A tyrosine on a β-strand of the target, a YafQ family toxin from a bacterial type II toxin-antitoxin system, lies at the center of the site that this antibody Fv is modelled to cover. All structures and outcomes here are computed predictions, plausible but untested by experiment.

Target sequence: MAKYKIYYHKDFIKAYKKISDEERKITDEVIVKLSNDENLEPKYKDHQLKGVLKDFRECHIKSNLLLIYQKHNNELELNILKLGSHSKLFKKY

Starting design: VH: QVQLQESGPGLVKPSETLSLTCTVSGFSVSRANWHWVRQAPGKGLEWLGVIDDDGDASYNTPFTSRLTISVDTSKNQFSLKLSSVTAADTAVYYCARESRQALDHWGQGTLVTVSS VL: EIVLTQSPDFQSVTPKEKVTITCRASQSTSLVLHWYQQKPDQSPKLLIKHRDELDSGIPSRFSGSGSGTDFTLTINSLEAEDAATYYCQQFTPIPTTFGQGTKLEIK

Modelled complex:
Amino acid sequence: MAKYKIYYHKDFIKAYKKISDEERKITDEVIVKLSNDENLEPKYKDHQLKGVLKDFRECHIKSNLLLIYQKHNNELELNILKLGSHSKLFKKY
Amino acid sequence: QVQLQESGPGLVKPSETLSLTCTVSGFSVSRANWHWVRQAPGKGLEWLGVIDDDGDASYNTPFTSRLTISVDTSKNQFSLKLSSVTAADTAVYYCARESRQALDHWGQGTLVTVSS
Amino acid sequence: EIVLTQSPDFQSVTPKEKVTITCRASQSTSLVLHWYQQKPDQSPKLLIKHRDELDSGIPSRFSGSGSGTDFTLTINSLEAEDAATYYCQQFTPIPTTFGQGTKLEIK
């Protein structure tokens, strides 16, 4: 069962509306796994971000479709923050 | 204490525009997401749409061509306009605040009747 | 689009009984699910948020659970004041939707 309560941020919601049905299905499957505190398969390239973003994690829904998220273990909250290409997600950083 | 109060005409003629305002007190309208939900007599709850803290609105699919939600930060209000109404739009209209994706505060509701 | 189907639509209940209401989502297991109580002639009231978290001030006889696409609201020992219509609500990124409602009446 889901260990973490899921929270969707507006940036993620806006991007999610624009992706394909196939991409939404994969995104939903990954979010379910993250909410159950499951390890993601290697193909998703899940990792912690660096520098000022070190409190966030990134995984690859597809080669150029990235999901940015954060888990808060004390509150048991899964924040789904951003979805998009590398250039769109990091152009302001 | 957060309080929400719907206001507007209780009677609207068919084909005209239904216009409602939700006045928010005890909380800044710019700090949350705000929803409109309606309930036809004897029926269930129907989500209409949401406006976020940046002023971007999203609408339930059947309403995308007729519904506008807006915010007025100077009056601490947000509003609904539903164009081209019919008798099917007769309902109690609720405004509500979203917190952590749940609707945690609701107005008391206002009945709008669409009739000649 | 996600459709929420509640069961039953209506149930006559006796005080002190255990009551179970179900909400089934048509797809997606990543949804966020909430429950609302609406008493006659009143606004809906948030009852349970995020599947299983009681909102502030809600009696402990209420509980929520869920697995996959199937979610349950339980009233462990019904009180007369619990006669109301209950709605589940999902939030996936968009759109949010409500179930059709489950009306509980006291026998």
């Amino acid at each position: 069962m889901a260990k973490y309560k899921i929270y969707y941020h507006k940036d993620f919601i806006k991007a999610y509306k624009k992706i394909s049905d196939e991409e939404r299905k994969i995104t939903d499957e990954v979010i379910v796994k993250l909410s159950n505190d499951e390890n993601l398969e290697p193909k998703y390239k899940d990792h912690q971000l660096k520098g000022v973003l070190k409190d966030f994690r990134e995984c690859h829904i597809k080669s150029n479709l990235l999901l940015i998220y954060q888990k808060h273990n004390n509150e048991l909250e899964l924040n789904i923050l951003k979805l998009g290409s590398h250039s769109k997600l990091f152009k302001k950083y | 204490q957060v309080q929400l109060q719907e206001s507007g005409p209780g009677l609207v003629k068919p084909s005209e525009t239904l216009s409602l305002t939700c006045t928010v007190s005890g909380f800044s309208v710019s700090r949350a997401n705000w929803h409109w939900v309606r309930q036809a007599p004897g029926k269930g709850l129907e989500w209409l749409g949401v406006i976020d803290d940046d002023g971007d609105a999203s609408y339930n699919t059947p309403f995308t061509s007729r519904l506008t939600i807006s915010v007025d930060t100077s009056k601490n209000q947000f509003s609904l306009k539903l164009s081209s109404v019919t008798a099917a739009d007769t309902a109690v209209y609720y405004c509500a605040r979203e917190s952590r994706q749940a609707l945690d505060h609701w107005g008391q509701g206002t009945l709008v009747t669409v009739s000649s | 689009e996600i459709v929420l189907t509640q069961s039953p639509d209506f149930q006559s209940v006796t005080p002190k009984e255990k009551v179970t209401i179900t909400c089934r989502a048509s797809q997606s297991t990543s949804l966020v699910l909430h429950w609302y109580q609406q008493k006659p002639d009143q606004s809906p009231k948030l009852l349970i948020k995020h599947r299983d978290e009681l909102d502030s001030g809600i009696p402990s006889r209420f509980s929520g659970s869920g697995s996959g696409t199937d979610f349950t609201l339980t009233i462990n020992s019904l009180e007369a004041e619990d006669a109301a219509t209950y709605y589940c609500q999902q939030f996936t990124p968009i759109p949010t939707t409500f179930g059709q409602g489950t009306k509980l009446e006291i026998k």

Binder residues carry H: or L: for the heavy or light chain and are numbered sequentially along each; target residues have no prefix. Initially, light-chain loops surround Y8 and its hydrophobic neighbors, CDR-H3 meets the strand at Y7 and Y8, and acidic side chains face K5, K10 and K14.

## Variant 1

H:D53T/L:E53T leaves predicted binding flat against the starting design, which remains the working design. The salt bridges from CDR-H2 to K10 and from CDR-L2 to K5 become threonine hydrogen bonds, and H:D54 gains packing against K10. These contacts may offset the lost charges.

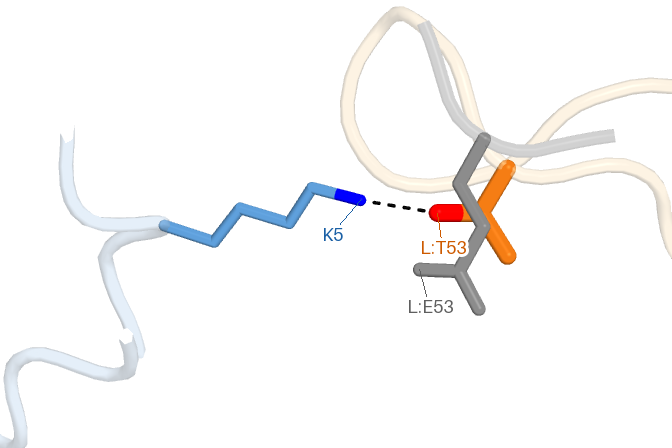
L:E53T beside K5, with the old side chain gray, the new one orange and the target blue. Here and below, any dashes link polar atoms that lie close in one sampled model; the text follows the consensus of the predictions, so the two can differ.

## Variant 2

The predicted outcome for L:H50L/L:P93I, relative to the working design, is a large loss. L:H50 in CDR-L2 normally rests against K5 and Y7, and L:P93 in CDR-L3 nestles among Y8, F12, I13 and Y16. The variant cannot be placed reliably, suggesting that hydrophobicity alone is insufficient at one or both positions.

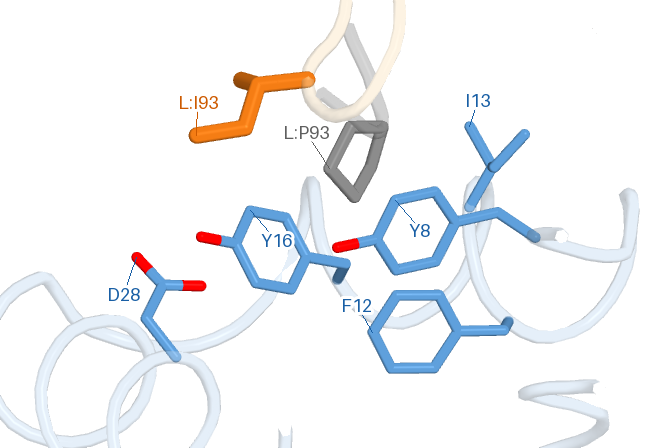
L:P93I laid onto the earlier pose, near Y8, F12, I13 and Y16.

## Variant 3

H:Q101N brings a large improvement in modelled engagement and enters the working design. This CDR-H3 residue keeps its packing on Y8 and its hydrogen bond to the Y8 backbone, but stops packing on Y7. Asparagine is one methylene shorter and may hold the same amide against the strand with less strain.

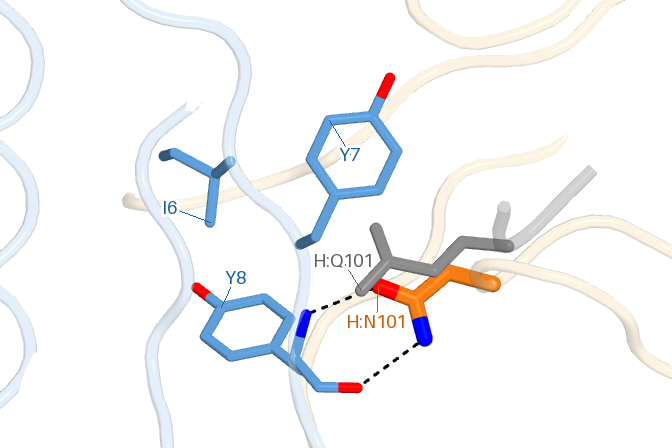
H:Q101N beside I6, Y7 and Y8.

## Variant 4

L:H50N sends predicted binding sharply down against the working design. The histidine's contact with Y7 disappears and the pose shifts, with asparagine hydrogen-bonding to D55 and the V52 backbone and packing on V52. The ring may help hold the original orientation.

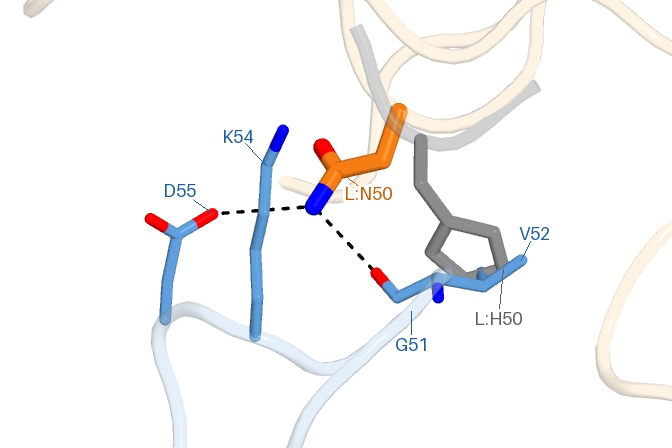
L:H50N near V52 and D55, with the old binder laid onto the new pose.

## Variant 5

The computed outcome for L:T29V/L:S30R/L:D52K is a large loss. In CDR-L1, L:29 still only grazes V32, while L:R30 trades a side-chain hydrogen bond to Y8 for one to Y16 and a salt bridge with D28. CDR-L2 loses both the L:D52 salt bridge to K5 and the L:H50 packing on Y7. These losses plausibly outweigh the new contacts.

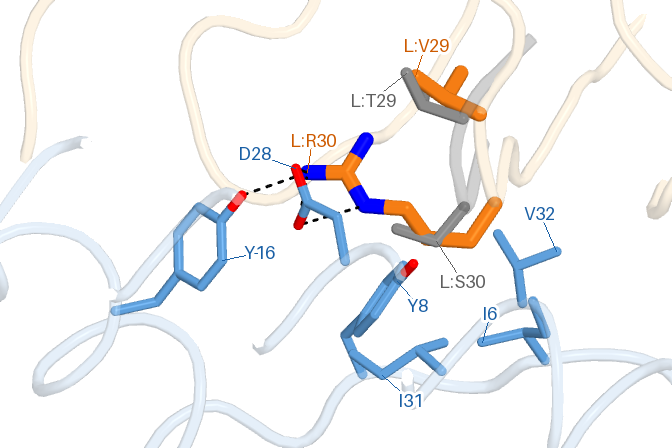
L:T29V/L:S30R near Y8, Y16, D28, I31 and V32.

## Variant 6

H:D52N/H:N101R/L:P93A causes a large loss of predicted engagement, with no dependable placement. H:D52 only brushes K14 in the working design, whereas H:N101 bonds to the Y8 backbone and L:P93 contacts Y8, F12 and Y16. The latter two are likelier causes, though neither is isolated.

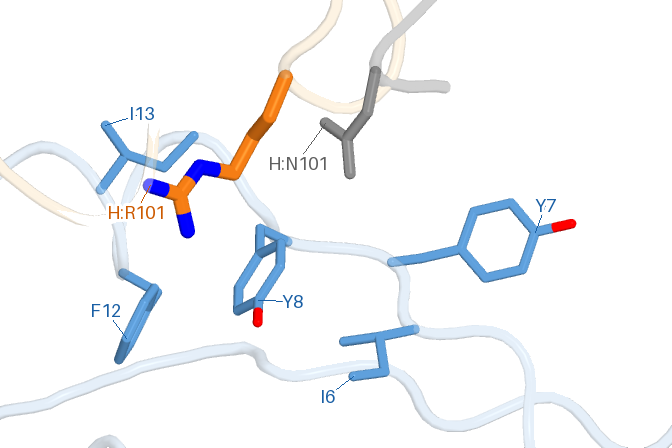
H:N101R near Y7, Y8, F12 and I13.

## Variant 7

With H:D54R/L:D52S/L:P93T, predicted binding falls far below the working design. The substitutions remove carboxylates that pair with K10 and K14 (H:D54) and K5 (L:D52), and put a polar group where proline meets aromatic rings. Any could contribute, and the resulting pose is uncertain.

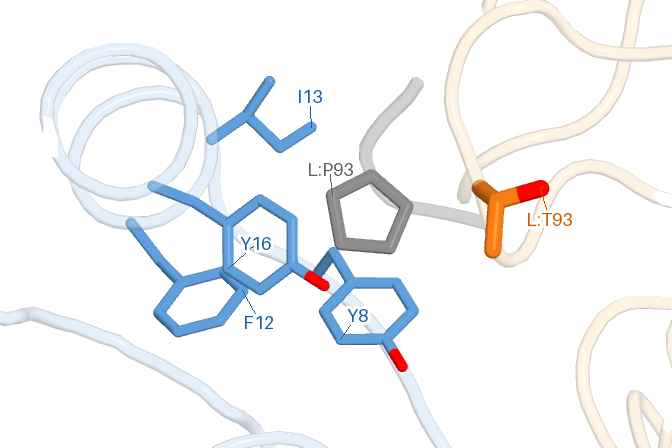
L:P93T laid onto the earlier pose, near Y8, F12, I13 and Y16.

## Variant 8

For L:S30F, the expected binding outcome is a loss. The backbone hydrogen bond to Y8 survives, but the side-chain bond to Y8 and packing on I31 give way to contact with D28. H:N101 also stops packing on Y8, suggesting that the bulky ring disturbs the fit beyond CDR-L1.

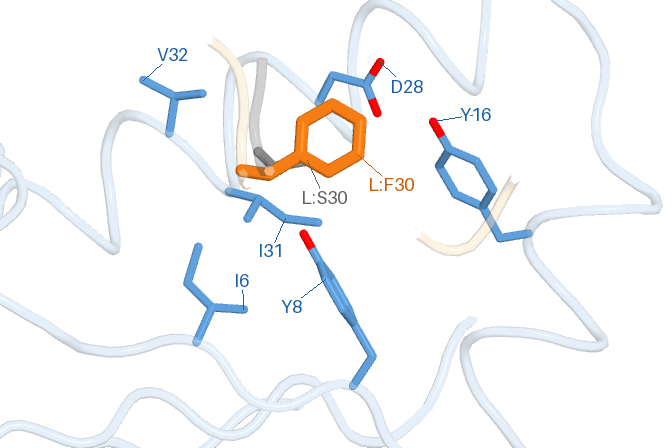
L:S30F near Y8, D28 and I31.

## Variant 9

H:S58T makes essentially no change to modelled engagement and is not retained. This CDR-H2 position keeps its hydrogen bond to K17 but loses packing there. The hydroxyl common to both residues may be sufficient.

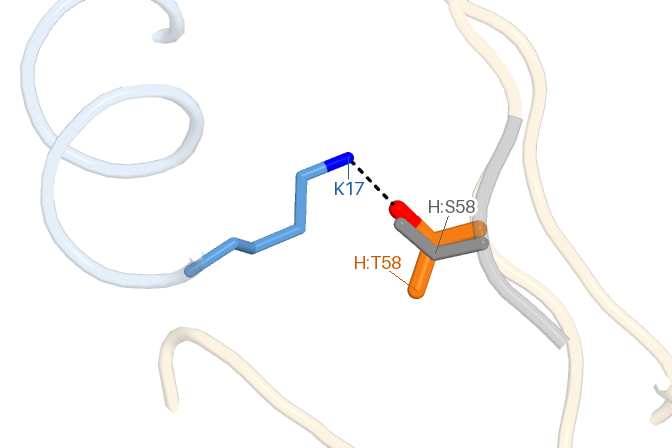
H:S58T beside K17.

## Variant 10

H:S58Y/H:N101V/L:R51E drives predicted binding far down, leaving no trustworthy pose. Valine lacks the amide suited to bonding with the Y8 backbone, tyrosine adds bulk where serine meets K17, and L:R51E reverses a charge at the fringe of A2 and K5. Their effects cannot be separated.

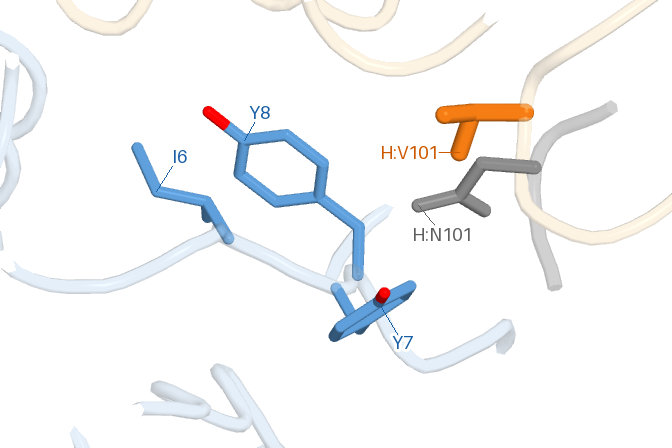
H:N101V beside I6, Y7 and Y8.

## Variant 11

The predicted result of L:S30R/L:P93F/L:I94L is a large loss against the working design. The original residues contact Y8 and I31, the aromatic cluster, and K17, respectively. Two larger side chains may crowd Y8, but no reliable structure is available to show it.

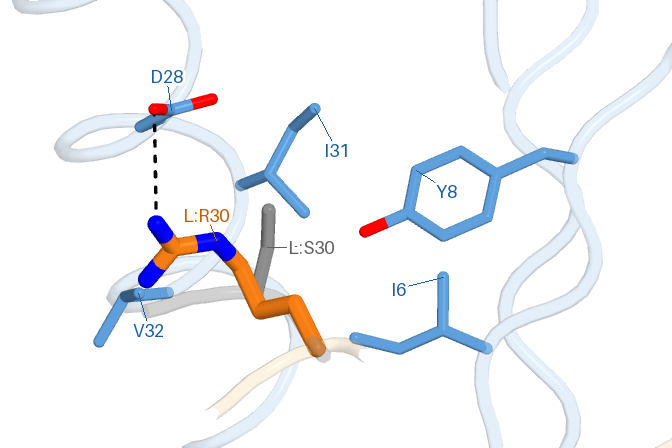
L:S30R near Y8, D28 and I31.

## Variant 12

L:T29L/L:V32I/L:P93Y greatly reduces computed engagement, and the binder finds no clear position. All three residues grow: L:29 at the edge of V32, L:32 against I6 and Y8, and L:93 against the aromatic cluster. Replacing proline is a plausible cause, as it recurs in other large losses.

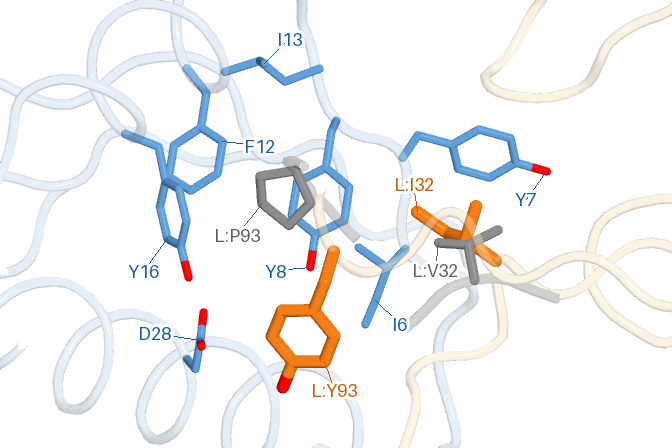
L:V32I/L:P93Y laid onto the earlier pose, near I6, Y8, F12 and Y16.

## Variant 13

L:E53R lowers predicted binding steeply and leaves the pose unresolved. The glutamate makes only marginal contact with K5 and Y7, so lost contacts explain little. Since threonine is tolerated in variant 1, arginine's bulk or positive charge near K5 is the likelier problem.

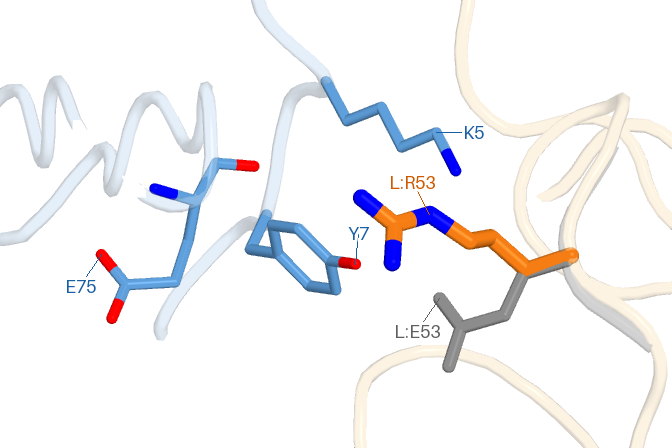
L:E53R laid onto the earlier pose, near K5, Y7 and E75.

## Variant 14

The predicted binding outcome for H:D53T/L:S30A is a gain, and both substitutions join the working design. H:T53 gives up the salt bridge to K10, while H:D54 gains packing on that lysine. L:A30 loses the hydroxyl bond to Y8 but keeps the backbone bond and I31 contact. A small nonpolar group may suit I31, although neither substitution can be credited alone.

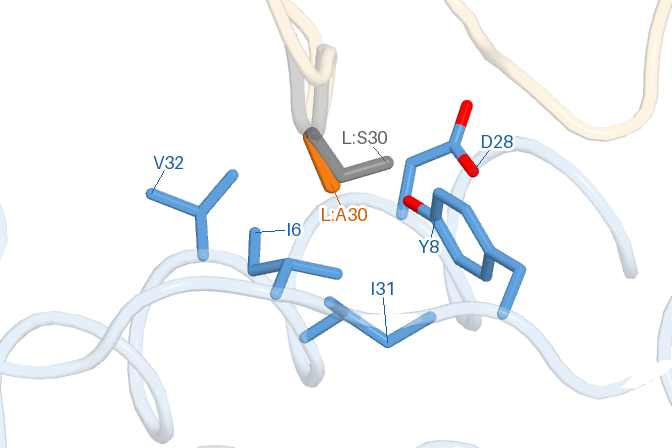
L:S30A near I6, Y8 and I31.

## Variant 15

H:D54R/L:F91I produces a large loss of modelled engagement, with no credible pose. H:D54 pairs with K10 and K14, despite lying near the like-charged D11, and L:F91 in CDR-L3 covers Y8 and I13. Repulsion from the lysines, loss of aromatic packing, or both may be responsible.

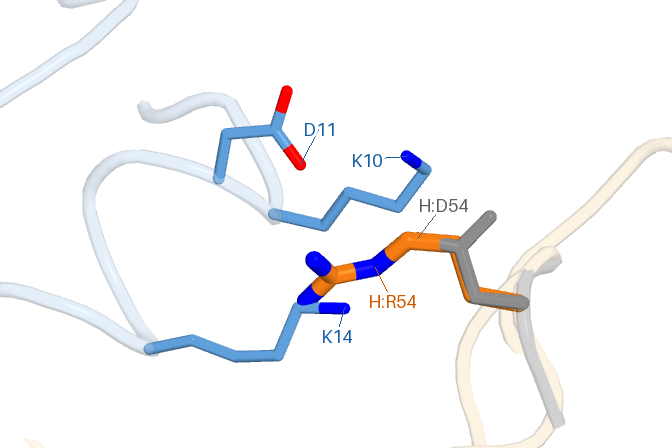
H:D54R laid onto the earlier pose, near K10, D11 and K14.

## Variant 16

L:V32I/L:R51T/L:I94T moves predicted binding up and becomes the working design. L:I32 keeps the packing on I6 and Y8, L:T51 loses faint contacts with A2 and K5, and L:94 now grazes Y16 instead of R24. Fuller packing or less positive charge near K5 could help, but the contacts do not settle the cause.

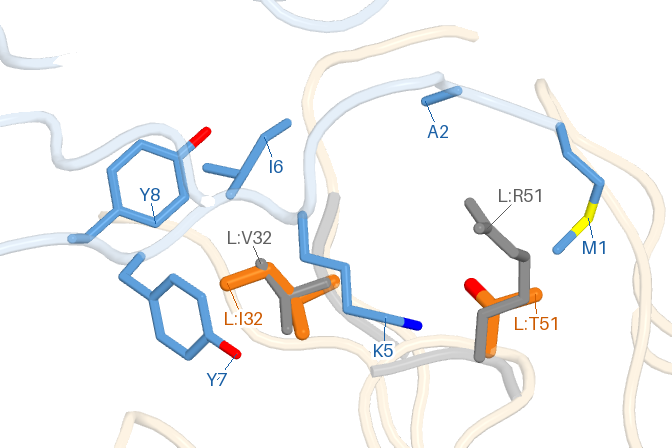
L:V32I/L:R51T near A2, K5, I6 and Y8.

## Variant 17

For H:S58T on the updated working design, the computed outcome is a wash. Either residue hydrogen-bonds to K17, so the added methyl appears to contribute little, and serine stays.

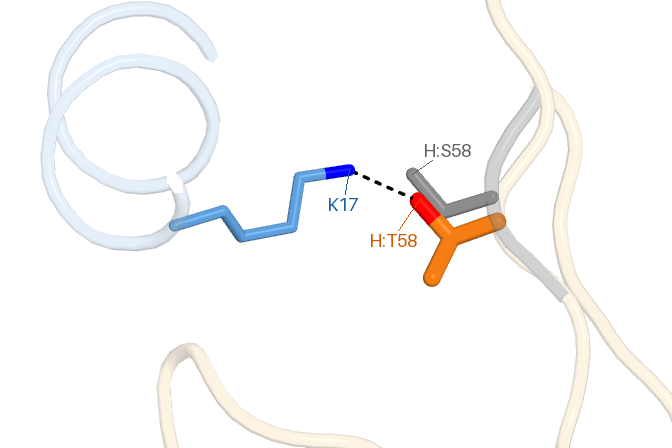
H:S58T next to K17.

## Variant 18

L:P95G leaves predicted engagement about the same and is not carried forward. Neither residue at this CDR-L3 position contacts the target consistently. The neighboring L:T94 gains packing on Y16 without evident benefit.

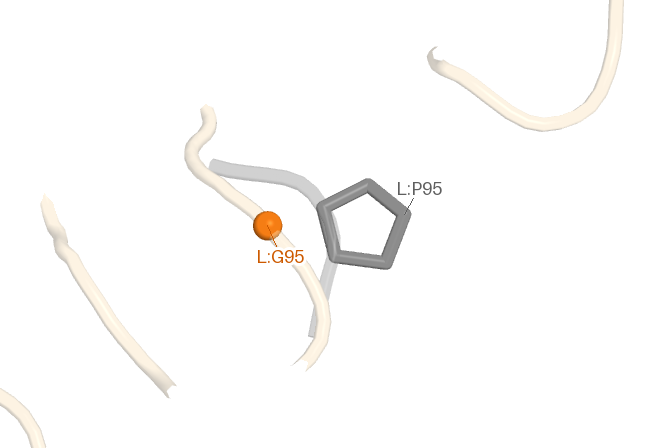
L:P95G, with no target residue close enough to draw.

## Final design

The best design is variant 16, which carries H:D53T/H:Q101N/L:S30A/L:V32I/L:R51T/L:I94T. It is predicted to bind far better than the start, with a confidently modelled interface.

Final sequence: VH: QVQLQESGPGLVKPSETLSLTCTVSGFSVSRANWHWVRQAPGKGLEWLGVIDTDGDASYNTPFTSRLTISVDTSKNQFSLKLSSVTAADTAVYYCARESRNALDHWGQGTLVTVSS VL: EIVLTQSPDFQSVTPKEKVTITCRASQSTALILHWYQQKPDQSPKLLIKHTDELDSGIPSRFSGSGSGTDFTLTINSLEAEDAATYYCQQFTPTPTTFGQGTKLEIK

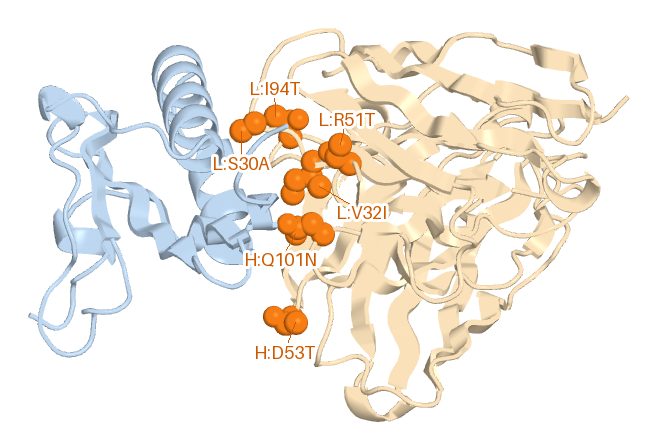
The final complex, with the target pale blue, the binder pale orange and side chains that differ from the start as orange spheres.

## What the target favors

The predictions favor a close fit around Y8. Asparagine at H:101, bonding to the strand backbone, gives the only gain traced to a single substitution. L:30 does best with a small side chain beside I31, while an aliphatic residue at L:32, phenylalanine at L:91 and proline at L:93 cover I6, Y8, F12, I13 and Y16. L:H50 and H:R100 lie against Y7, and the latter, never varied, also pairs with E77.

Around this core, the models favor acidic or neutral polar groups facing the lysines: H:D52, H:D54 and H:D56 at K10 and K14, L:D52 at K5, and serine or threonine at H:58 for K17. Not every salt bridge appears necessary, since H:53 and L:53 accept threonine.

The predictions argue against arginine at L:53, a bulky residue at L:30 and asparagine in place of L:H50. Positive charge at H:54 or L:52 and replacement of L:P93 also look unfavorable, although that evidence comes only from combined substitutions.